The target, an HTH cro/C1-type domain-containing protein from Flavobacteriales: MKKIFEIQTTQFDLEFINHIKTIRKEKNFTKDELSLAMGVAKSFVSNVESFTQRHKYSTRHIALLAKVFEFKNIADLLDFPTPQYDKIKVTVMQTMNKSGTKALSSQVMKIDPLNK

The starting nanobody: EVQLLESGGGEVQPGGSLRLSCAASGFTISTWPTSWYRQAPGKQREWVSTIITDGDTYYAESVKGRFTISRDNAKNTLYLQMSSLRAEDTAVYYCATYEPDSGDDSNGIPPFYWGQGTLVTVKP

Here is the predicted structure of the unmutated complex.
């Protein structure tokens, strides 16, 4: 069973969250381990990376992440392309289990800039 | 390393047809959703079409009935067949893909990747 839904976010937040997720996986941190290493709630990184909870990294968290990942300069943590757009709509497709109670997979169908 | 390389752009008369290709490497094209976007001069990049992992296809209203997205899994290549082309279809066309998230991590935000683009010019 497929479920389609939309979320609103910013291109920066989406790109930054993906960037941190990539570094987290490369350095073999689980979501919980990264949260604890940052000194925040155990579920924090899980909530940031979730389509349903939609927490965001703040400027304070940027500094914590740079320290945990052992970046000498905060600018090195932020080394990814400048977003083209501010606000965006992400359309997500989830494939559900037989009972429809658990998402087995998620995939992005499209990303649209939000007009004004 | 995930890479996407578009080709097949060019000049065409109104009402004409053109097929764009997007060669993928670093992932298996049938296992990730893959899309076409376009950006006309001075405009925002806009979504054109998506084929998802099970093969279902979706289109922007402005191209429905004129454009067809497809893939060749053996060649690891995405296609956009464009017909009944109009001046407003003039744009740089990009392919894009998004690493799907699965299993216990199914609510995660996926990384996404873009190609360099190929120019389509429809003469006025």
């Amino acid at each position: 069973m497929k479920k389609i839904f939309e979320i609103q976010t910013t291109q920066f937040d989406l790109e930054f969250i993906n960037h941190i997720k990539t570094i987290r996986k490369e350095k073999n941190f689980t979501k919980d381990e990264l949260s604890l290493a940052m000194g925040v709630a155990k579920s924090f990184v899980s909530n940031v990376e979730s389509f349903t909870q939609r927490h965001k990294y703040s400027t304070r968290h940027i500094a914590l992440l740079a320290k945990v990942f052992e970046f000498k300069n905060i600018a090195d943590l932020l080394d990814f392309p400048t977003p083209q757009y501010d606000k965006i709509k992400v359309t997500v497709m989830q494939t559900m289990n037989k009972s429809g109670t658990k998402a087995l997979s998620s995939q992005v169908m499209k990303i649209d800039p939000l007009n004004k | 390393e995930v890479q996407l390389l578009e080709s097949g752009g060019g000049e065409v008369q109104p009402g004409g047809s053109l097929r764009l290709s997007c060669a993928a490497s670093g992932f298996t094209i049938s296992t990730w959703p893959t899309s076409w976007y376009r950006q006309a001069p001075g405009k925002q990049r806009e979504w054109v079409s998506t084929i998802i992992t099970d093969g279902d296809t979706y289109y922007a209203e402005s191209v429905k009935g004129r454009f067809t997205i497809s893939r060749d899994n053996a060649k690891n290549t995405l296609y956009l067949q464009m017909s009944s082309l109009r001046a407003e279809d003039t744009a740089v066309y990009y392919c894009a893909t998004y690493e799907p998230d699965s299993g216990d991590d199914s609510n995660g935000i996926p990384p996404f990747y873009w190609g360099q683009g190929t120019l389509v010019t429809v003469k006025p």

The site combined a target strand running from L104 to P113 with a neighbouring helical face carrying L14, N18 and the lysines K21, K25 and K31. The nanobody's framework, CDR1 and CDR2 lay mainly along the strand, while CDR3 reached across to the helices and the loop around target F51. Numbering is sequential along each chain, not by an antibody scheme, and residues below belong to the binder unless marked as the target's. All structures and binding outcomes were model predictions, and experiments might show something different.

Design 1 made the changes T50Y, I109L and P110D, and by the model it was less likely to bind than the start. T50 had hydrogen-bonded to the backbone of target M109, I109 had rested against target L14, I17 and F51, and P110 against target F51 and V108. The variant could not be placed reliably, so its contacts were unknown. Extra bulk by the strand or a charge beside nonpolar residues could each have hurt. The start remained the current lead.

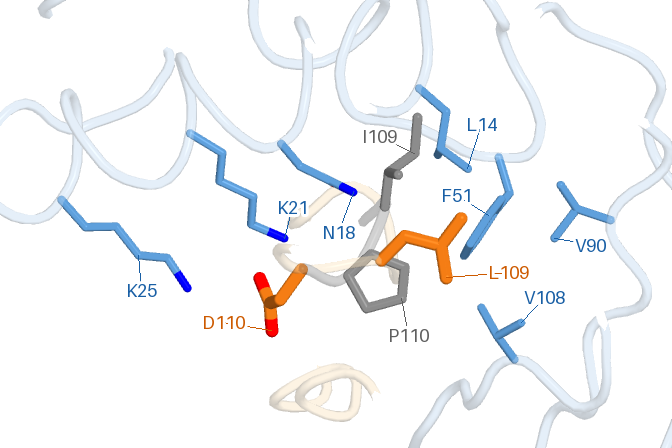
I109L and P110D overlaid on the earlier pose near target L14, N18 and F51, with old side chains gray, new ones orange and target residues blue. Each close-up shows one of several predicted models, with close polar atoms joined by dashes; the description keeps to bonds found in a majority of the models.

Design 2 combined P33S, G108S and F112V, which the model judged more likely to bind. P33 had leaned on target Q107, whereas serine hydrogen-bonded to the backbone of target V108, a plausible benefit of putting a donor beside a strand. S108 only grazed the target, as glycine had. V112 kept the contact with target I111 but gave up target L14 and E15, and I109 lost its backbone bond to target K21. No change could be credited alone, and all three were carried forward in the current lead.

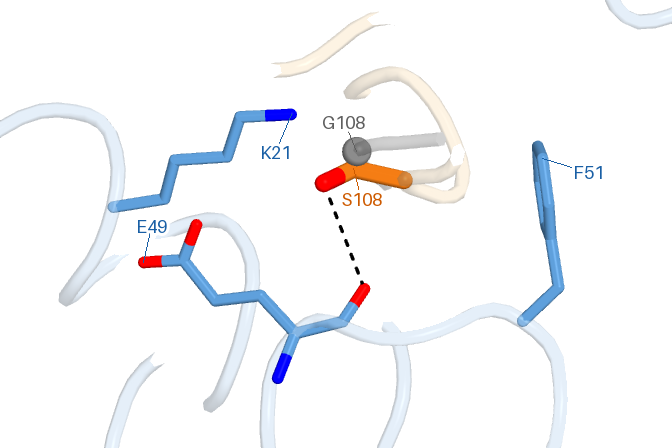
G108S beside target K21, E49 and F51.

With S106D, N107G and P110A, design 3 was predicted to be far less likely to bind than the current lead. S106 had hydrogen-bonded to the backbone of target A103, N107 to target Q94 and the F51 backbone, and P110 had touched target V108. No dependable pose emerged, but these replacements may have removed anchors while making CDR3 floppier.

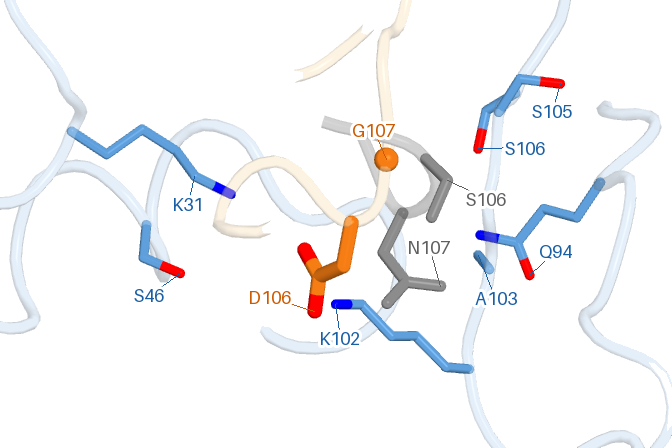
S106D and N107G near target Q94, A103 and S106.

Design 4 carried Y98A alone and came out far less likely to bind in the model. The tyrosine had lain against target V108 and I111. Although the new arrangement was uncertain, a methyl group was probably too small to cover this hydrophobic patch.

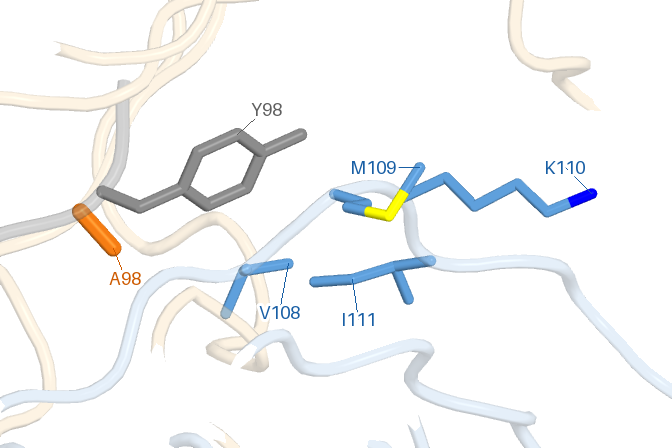
Y98A overlaid on the earlier pose, with target V108, M109, K110 and I111.

T50R, D105R and S108T went into design 5, and the predicted likelihood of binding fell steeply. D105 had formed salt bridges with target K25 and K31, so arginine there may have been repelled. T50 had fitted against target M109, where a long charged side chain might also sit poorly, and S108 had made little contact. The model did not settle on a pose that could distinguish these explanations.

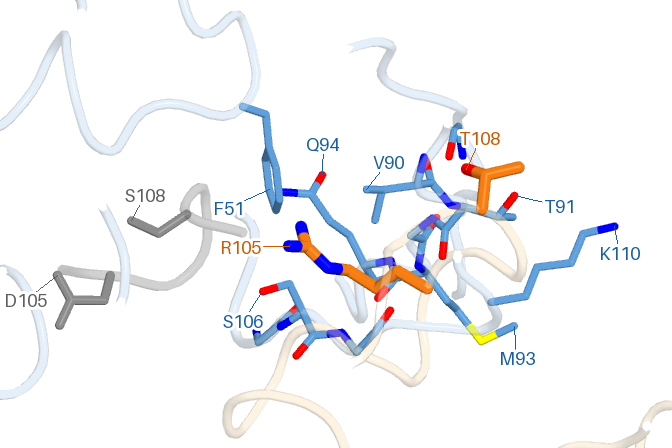
D105R and S108T overlaid on the earlier pose, with target residues including F51, Q94 and S106.

Design 6 introduced I52Q and T53Q. The model rated it less likely to bind. I52 had made a nonpolar contact with target M93, and T53 had hydrogen-bonded to target Q107. Longer, flexible glutamines may have suited neither job, though their positions could not be established.

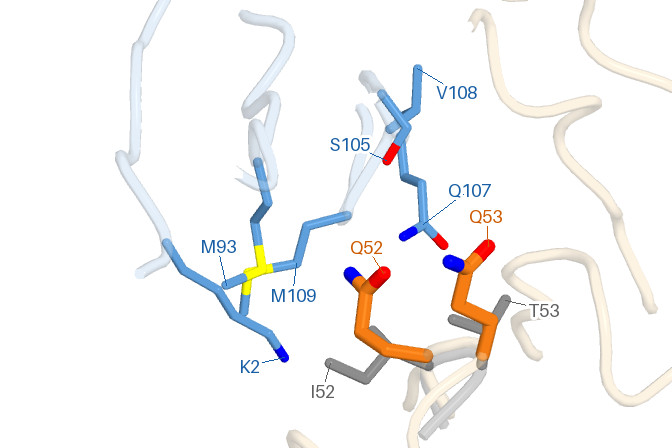
I52Q and T53Q near target M93 and Q107.

In design 7, S33N, S35T and P110L made binding far less likely by the model. S33 had bonded to the backbone of target V108, S35 had only brushed target M109, and P110 had sat against target V108 with its backbone bonded to target N18. Every replacement was larger, so crowding was a possible cause, but there was no trustworthy structure to confirm it.

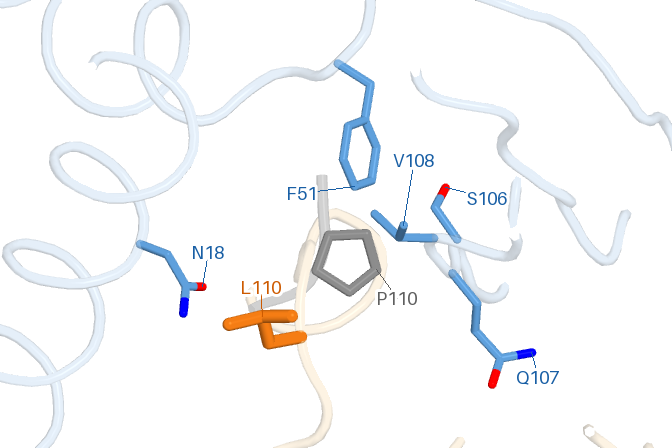
P110L among target N18, F51 and V108.

Design 8, with Y98F, P100Q and P110L, was also computed to be far less likely to bind. Y98 had covered target V108 and I111, while P100 had scarcely reached target S106. The new contacts were unresolved. Sharing P110L with design 7 cast suspicion on that leucine, although neither design isolated it.

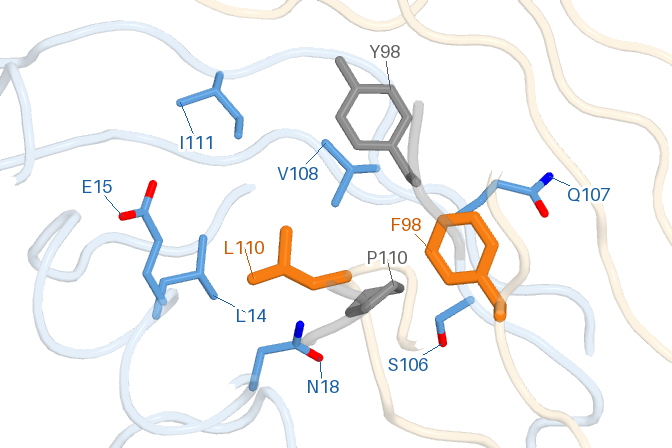
P110L and Y98F with target L14, N18, V108 and I111.

W32R and I52L made up design 9, which the model found far less likely to bind. W32 had no consistent target contact, and I52 had touched target M93. Those contacts did not explain so large a drop, and the variant had no reliable placement. The tryptophan may have supported the binder's own loops.

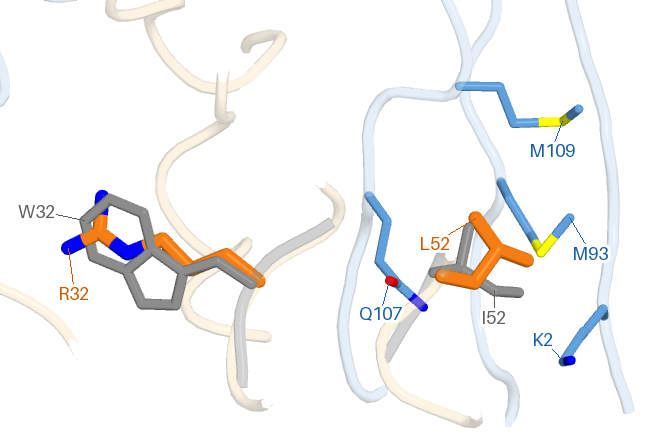
I52L and W32R overlaid on the earlier pose, with target K2, M93, Q107 and M109.

Design 10 brought together T53K, Y58L and D105L, and binding became less likely in the prediction. T53 had bonded to target Q107, Y58 had lain over target M93 and M109, and D105 had paired with target K25 and K31. The pose was uncertain, but leucine could supply neither an aromatic face nor a negative charge, and either loss may have mattered.

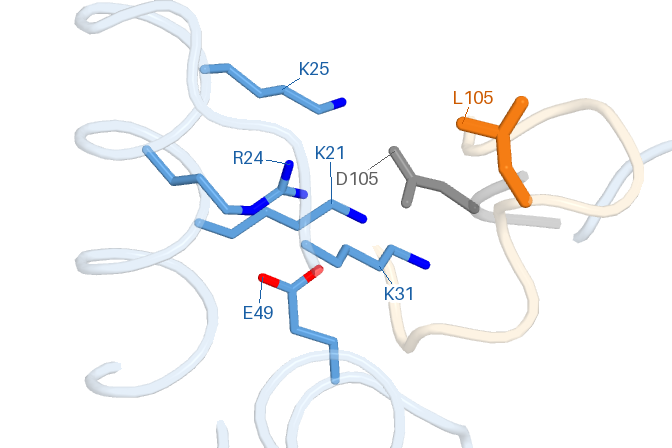
D105L near target K25, K31 and E49.

For design 11, the changes were S102R and S108T, and the model made it far less likely to bind. S102 had no lasting contact, and S108 only skimmed target K21, E49 and F51. With no credible new pose either, the contacts left this result unexplained. Design 2 was still the current lead.

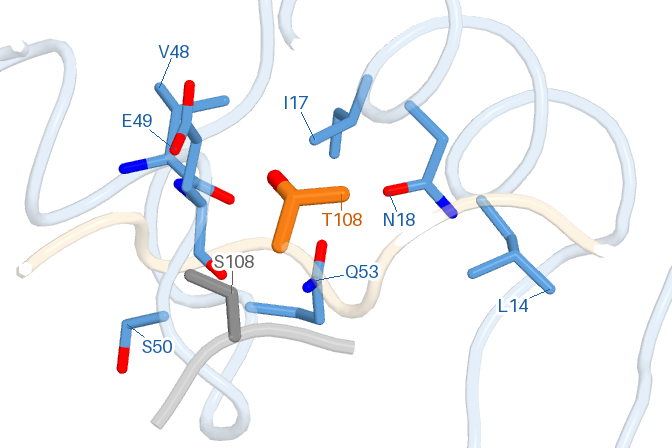
S108T overlaid on the earlier pose, with target residues including N18, E49 and S50.

Design 12 made the single change P111R and was far more likely to bind, by the model. Proline had simply rested on target N18, whereas R111 hydrogen-bonded to it through the binder's backbone. I109 also regained its backbone bond to target K21. Proline restricts the main chain and lacks an amide hydrogen, so its removal may have mattered as much as the arrival of arginine. This design became the current lead.

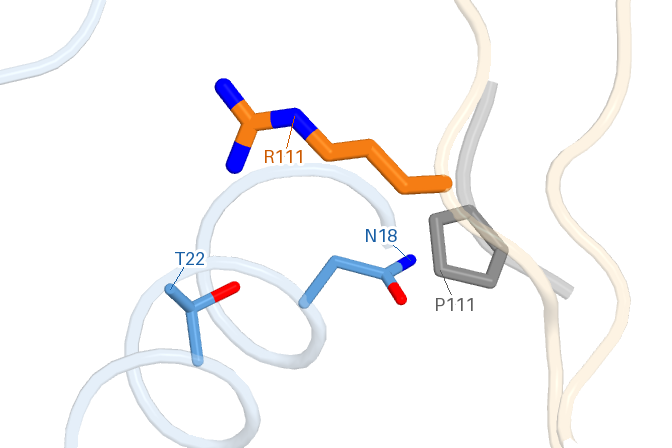
P111R beside target N18 and T22.

Adding P100V and P110V gave design 13, predicted to be more likely to bind than design 12. Position 100 went from no steady contact to a light touch on target S106 and Q107. V110 kept the backbone bond to target N18 but lost proline's packing against target F51 and V108. Elsewhere, I52 met target M93, Y98 reached target M109, and N107 bonded to target S50, suggesting that the loop had settled differently. Position 110 evidently did not require proline in this setting, despite the earlier combinations. Both valines stayed in the current lead.

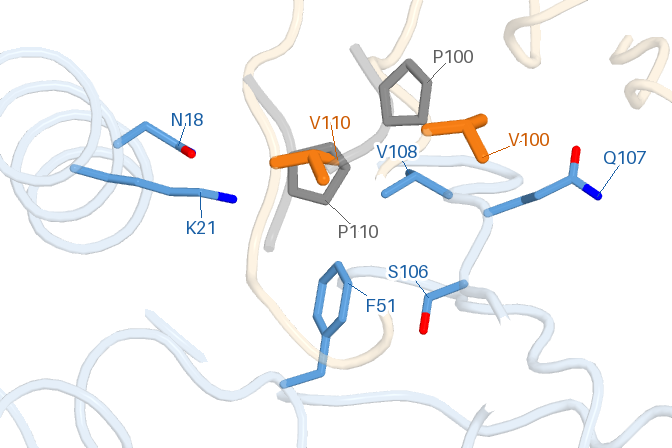
P110V and P100V with target N18, F51, S106 and V108.

Design 14 carried I109S, and the model found it about as likely to bind as the current lead. Serine gave up packing against target L14, E49 and S50 but kept the target F51 contact and the backbone bonds to target K21 and E49. Y98 slipped off target M109. A new hydrogen bond from serine to target N18 may have offset these losses. The change was not kept.

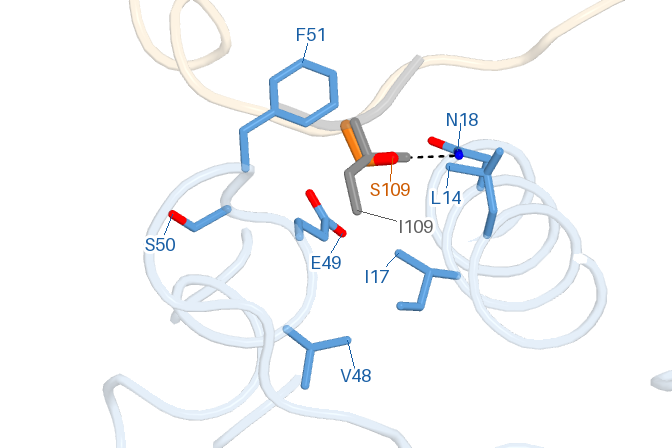
I109S among target L14, N18, E49 and F51.

I52T, T53L and S108D left design 15 far less likely to bind in the model. Residue 52 shifted from target M93 to Q107, and L53 lacked threonine's side-chain bond to that glutamine. S108 had by now bonded to target K31; aspartate formed salt bridges with target K21 and K31 but also lay close to the negatively charged target E49. S33 exchanged its bond to the target V108 backbone for one to target Q107, while Y98 lost target M109 and N107 lost target S50. The new salt bridges apparently could not make up for the rest.

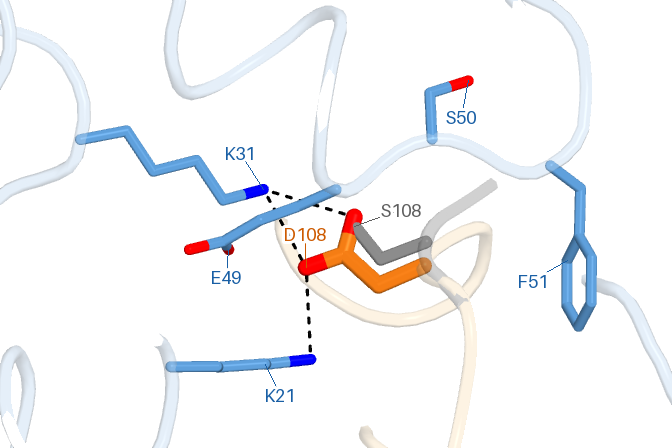
S108D near target K21, K31 and E49.

Design 16 tested T53Y, which lowered the predicted likelihood of binding. Tyrosine retained the packing and backbone bond with target Q107, but its side chain bonded to target S105 instead. I109 gained contact with target I17 and N18, while Y98 lost target M109. As in design 15, the result was consistent with threonine's short hydroxyl-bearing side chain being well placed for target Q107.

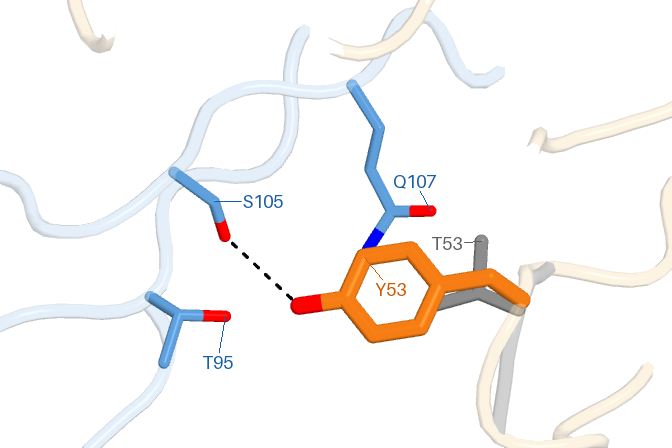
T53Y with target T95, S105 and Q107.

With N107G alone, design 17 was far less likely to bind, according to the model. Asparagine had hydrogen-bonded to target S50, T52 and Q94 while its backbone paired with that of target F51. Glycine hardly touched the target. The bonds from R45 to target Q84 and from S108 to target K31 also disappeared, as did Y98's contact with target M109. N107 therefore appeared to anchor CDR3, and its loss could have contributed to the outcome of design 3.

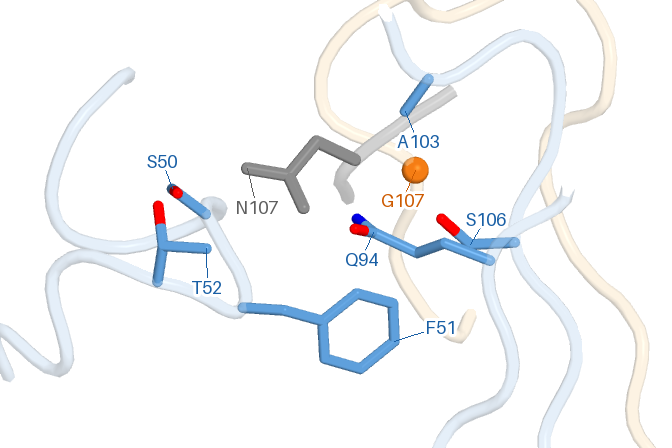
N107G near target S50, F51, T52 and Q94.

Design 18 combined D54Q, D101F and D105S, and modelled binding became far less likely. D54 had paired with target K2, D101 with target K21, and D105 with target K25 and K31. Afterwards Q54 bonded to target Q107, F101 merely leaned on target K21, and S105 had no stable partner. Packing on target M93 and M109 thinned, and binder S106 lost its backbone pairing with target S106. The missing salt bridges were a likely cause, though their individual weights were unknown.

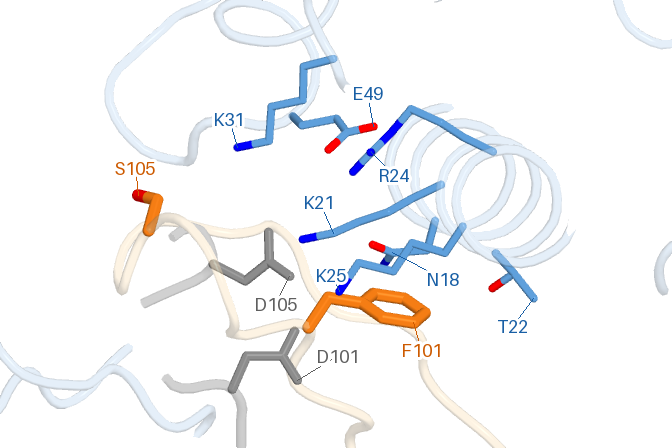
D105S and D101F with target K21, K25 and K31.

Design 19 made the change Y98F and was less likely to bind by the model. The ring still covered target V108 and I111 but no longer reached target M109. S35 lost its bond to the target M109 backbone, and V112 lost target I111. The hydroxyl may have helped position the ring and its neighbours. The drop was milder than with alanine, albeit from a different lead, suggesting that the ring did much of the work.

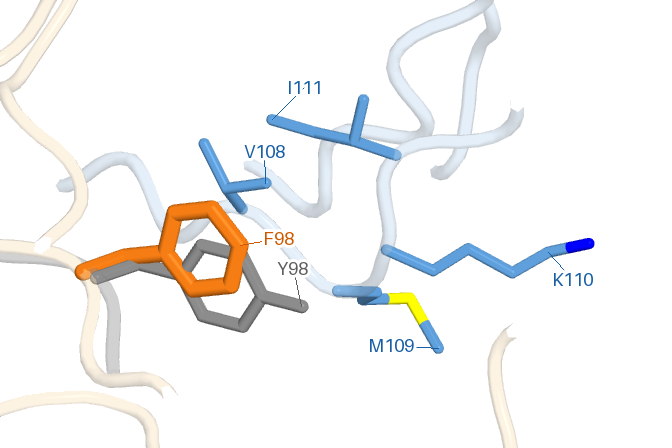
Y98F beside target V108, M109 and I111.

Design 13 ranked highest overall and was predicted to be far more likely to bind than the start. It carried P33S, P100V, G108S, P110V, P111R and F112V.

Its sequence: EVQLLESGGGEVQPGGSLRLSCAASGFTISTWSTSWYRQAPGKQREWVSTIITDGDTYYAESVKGRFTISRDNAKNTLYLQMSSLRAEDTAVYYCATYEVDSGDDSNSIVRVYWGQGTLVTVKP

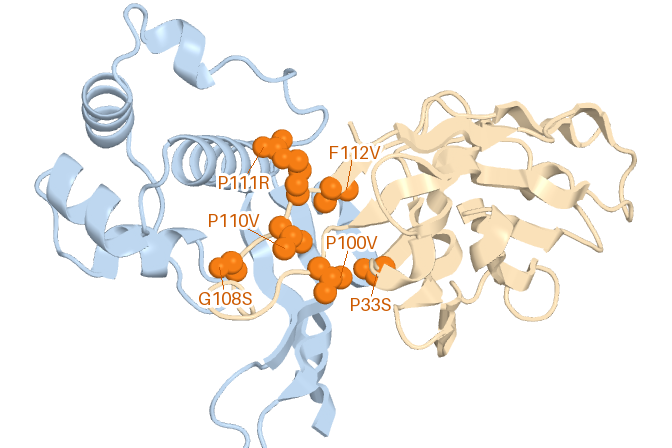
The final complex, with the target pale blue, the binder pale orange and side chains that differ from the start as orange spheres.

Along the target strand, the predictions favored small hydroxyl-bearing residues: S33, S35 and T50 bonding to its backbone, and T53 to target Q107. Beside these they favored nonpolar cover, with tyrosine at 98 over target V108, M109 and I111, and I52 and Y58 on the target methionines. Framework residues Y37, Q44, R45 and W47 extended the interface but were never varied. The exposed target lysines were best matched by aspartates at 54, 101 and 105, and the polar site around target S50, T52 and Q94 by asparagine at 107.

Against the helical face, the predictions favored a CDR3 whose backbone at 109 to 111 could bond to target N18, K21 and E49. Arginine was strongly preferred over proline at 111, valines at 100 and 110 helped as a pair, and 109 accepted isoleucine or serine. The model disfavored trimming Y98 or N107, placing tyrosine at 53, and combinations that removed the lysine-facing acids or put threonine or aspartate at 108.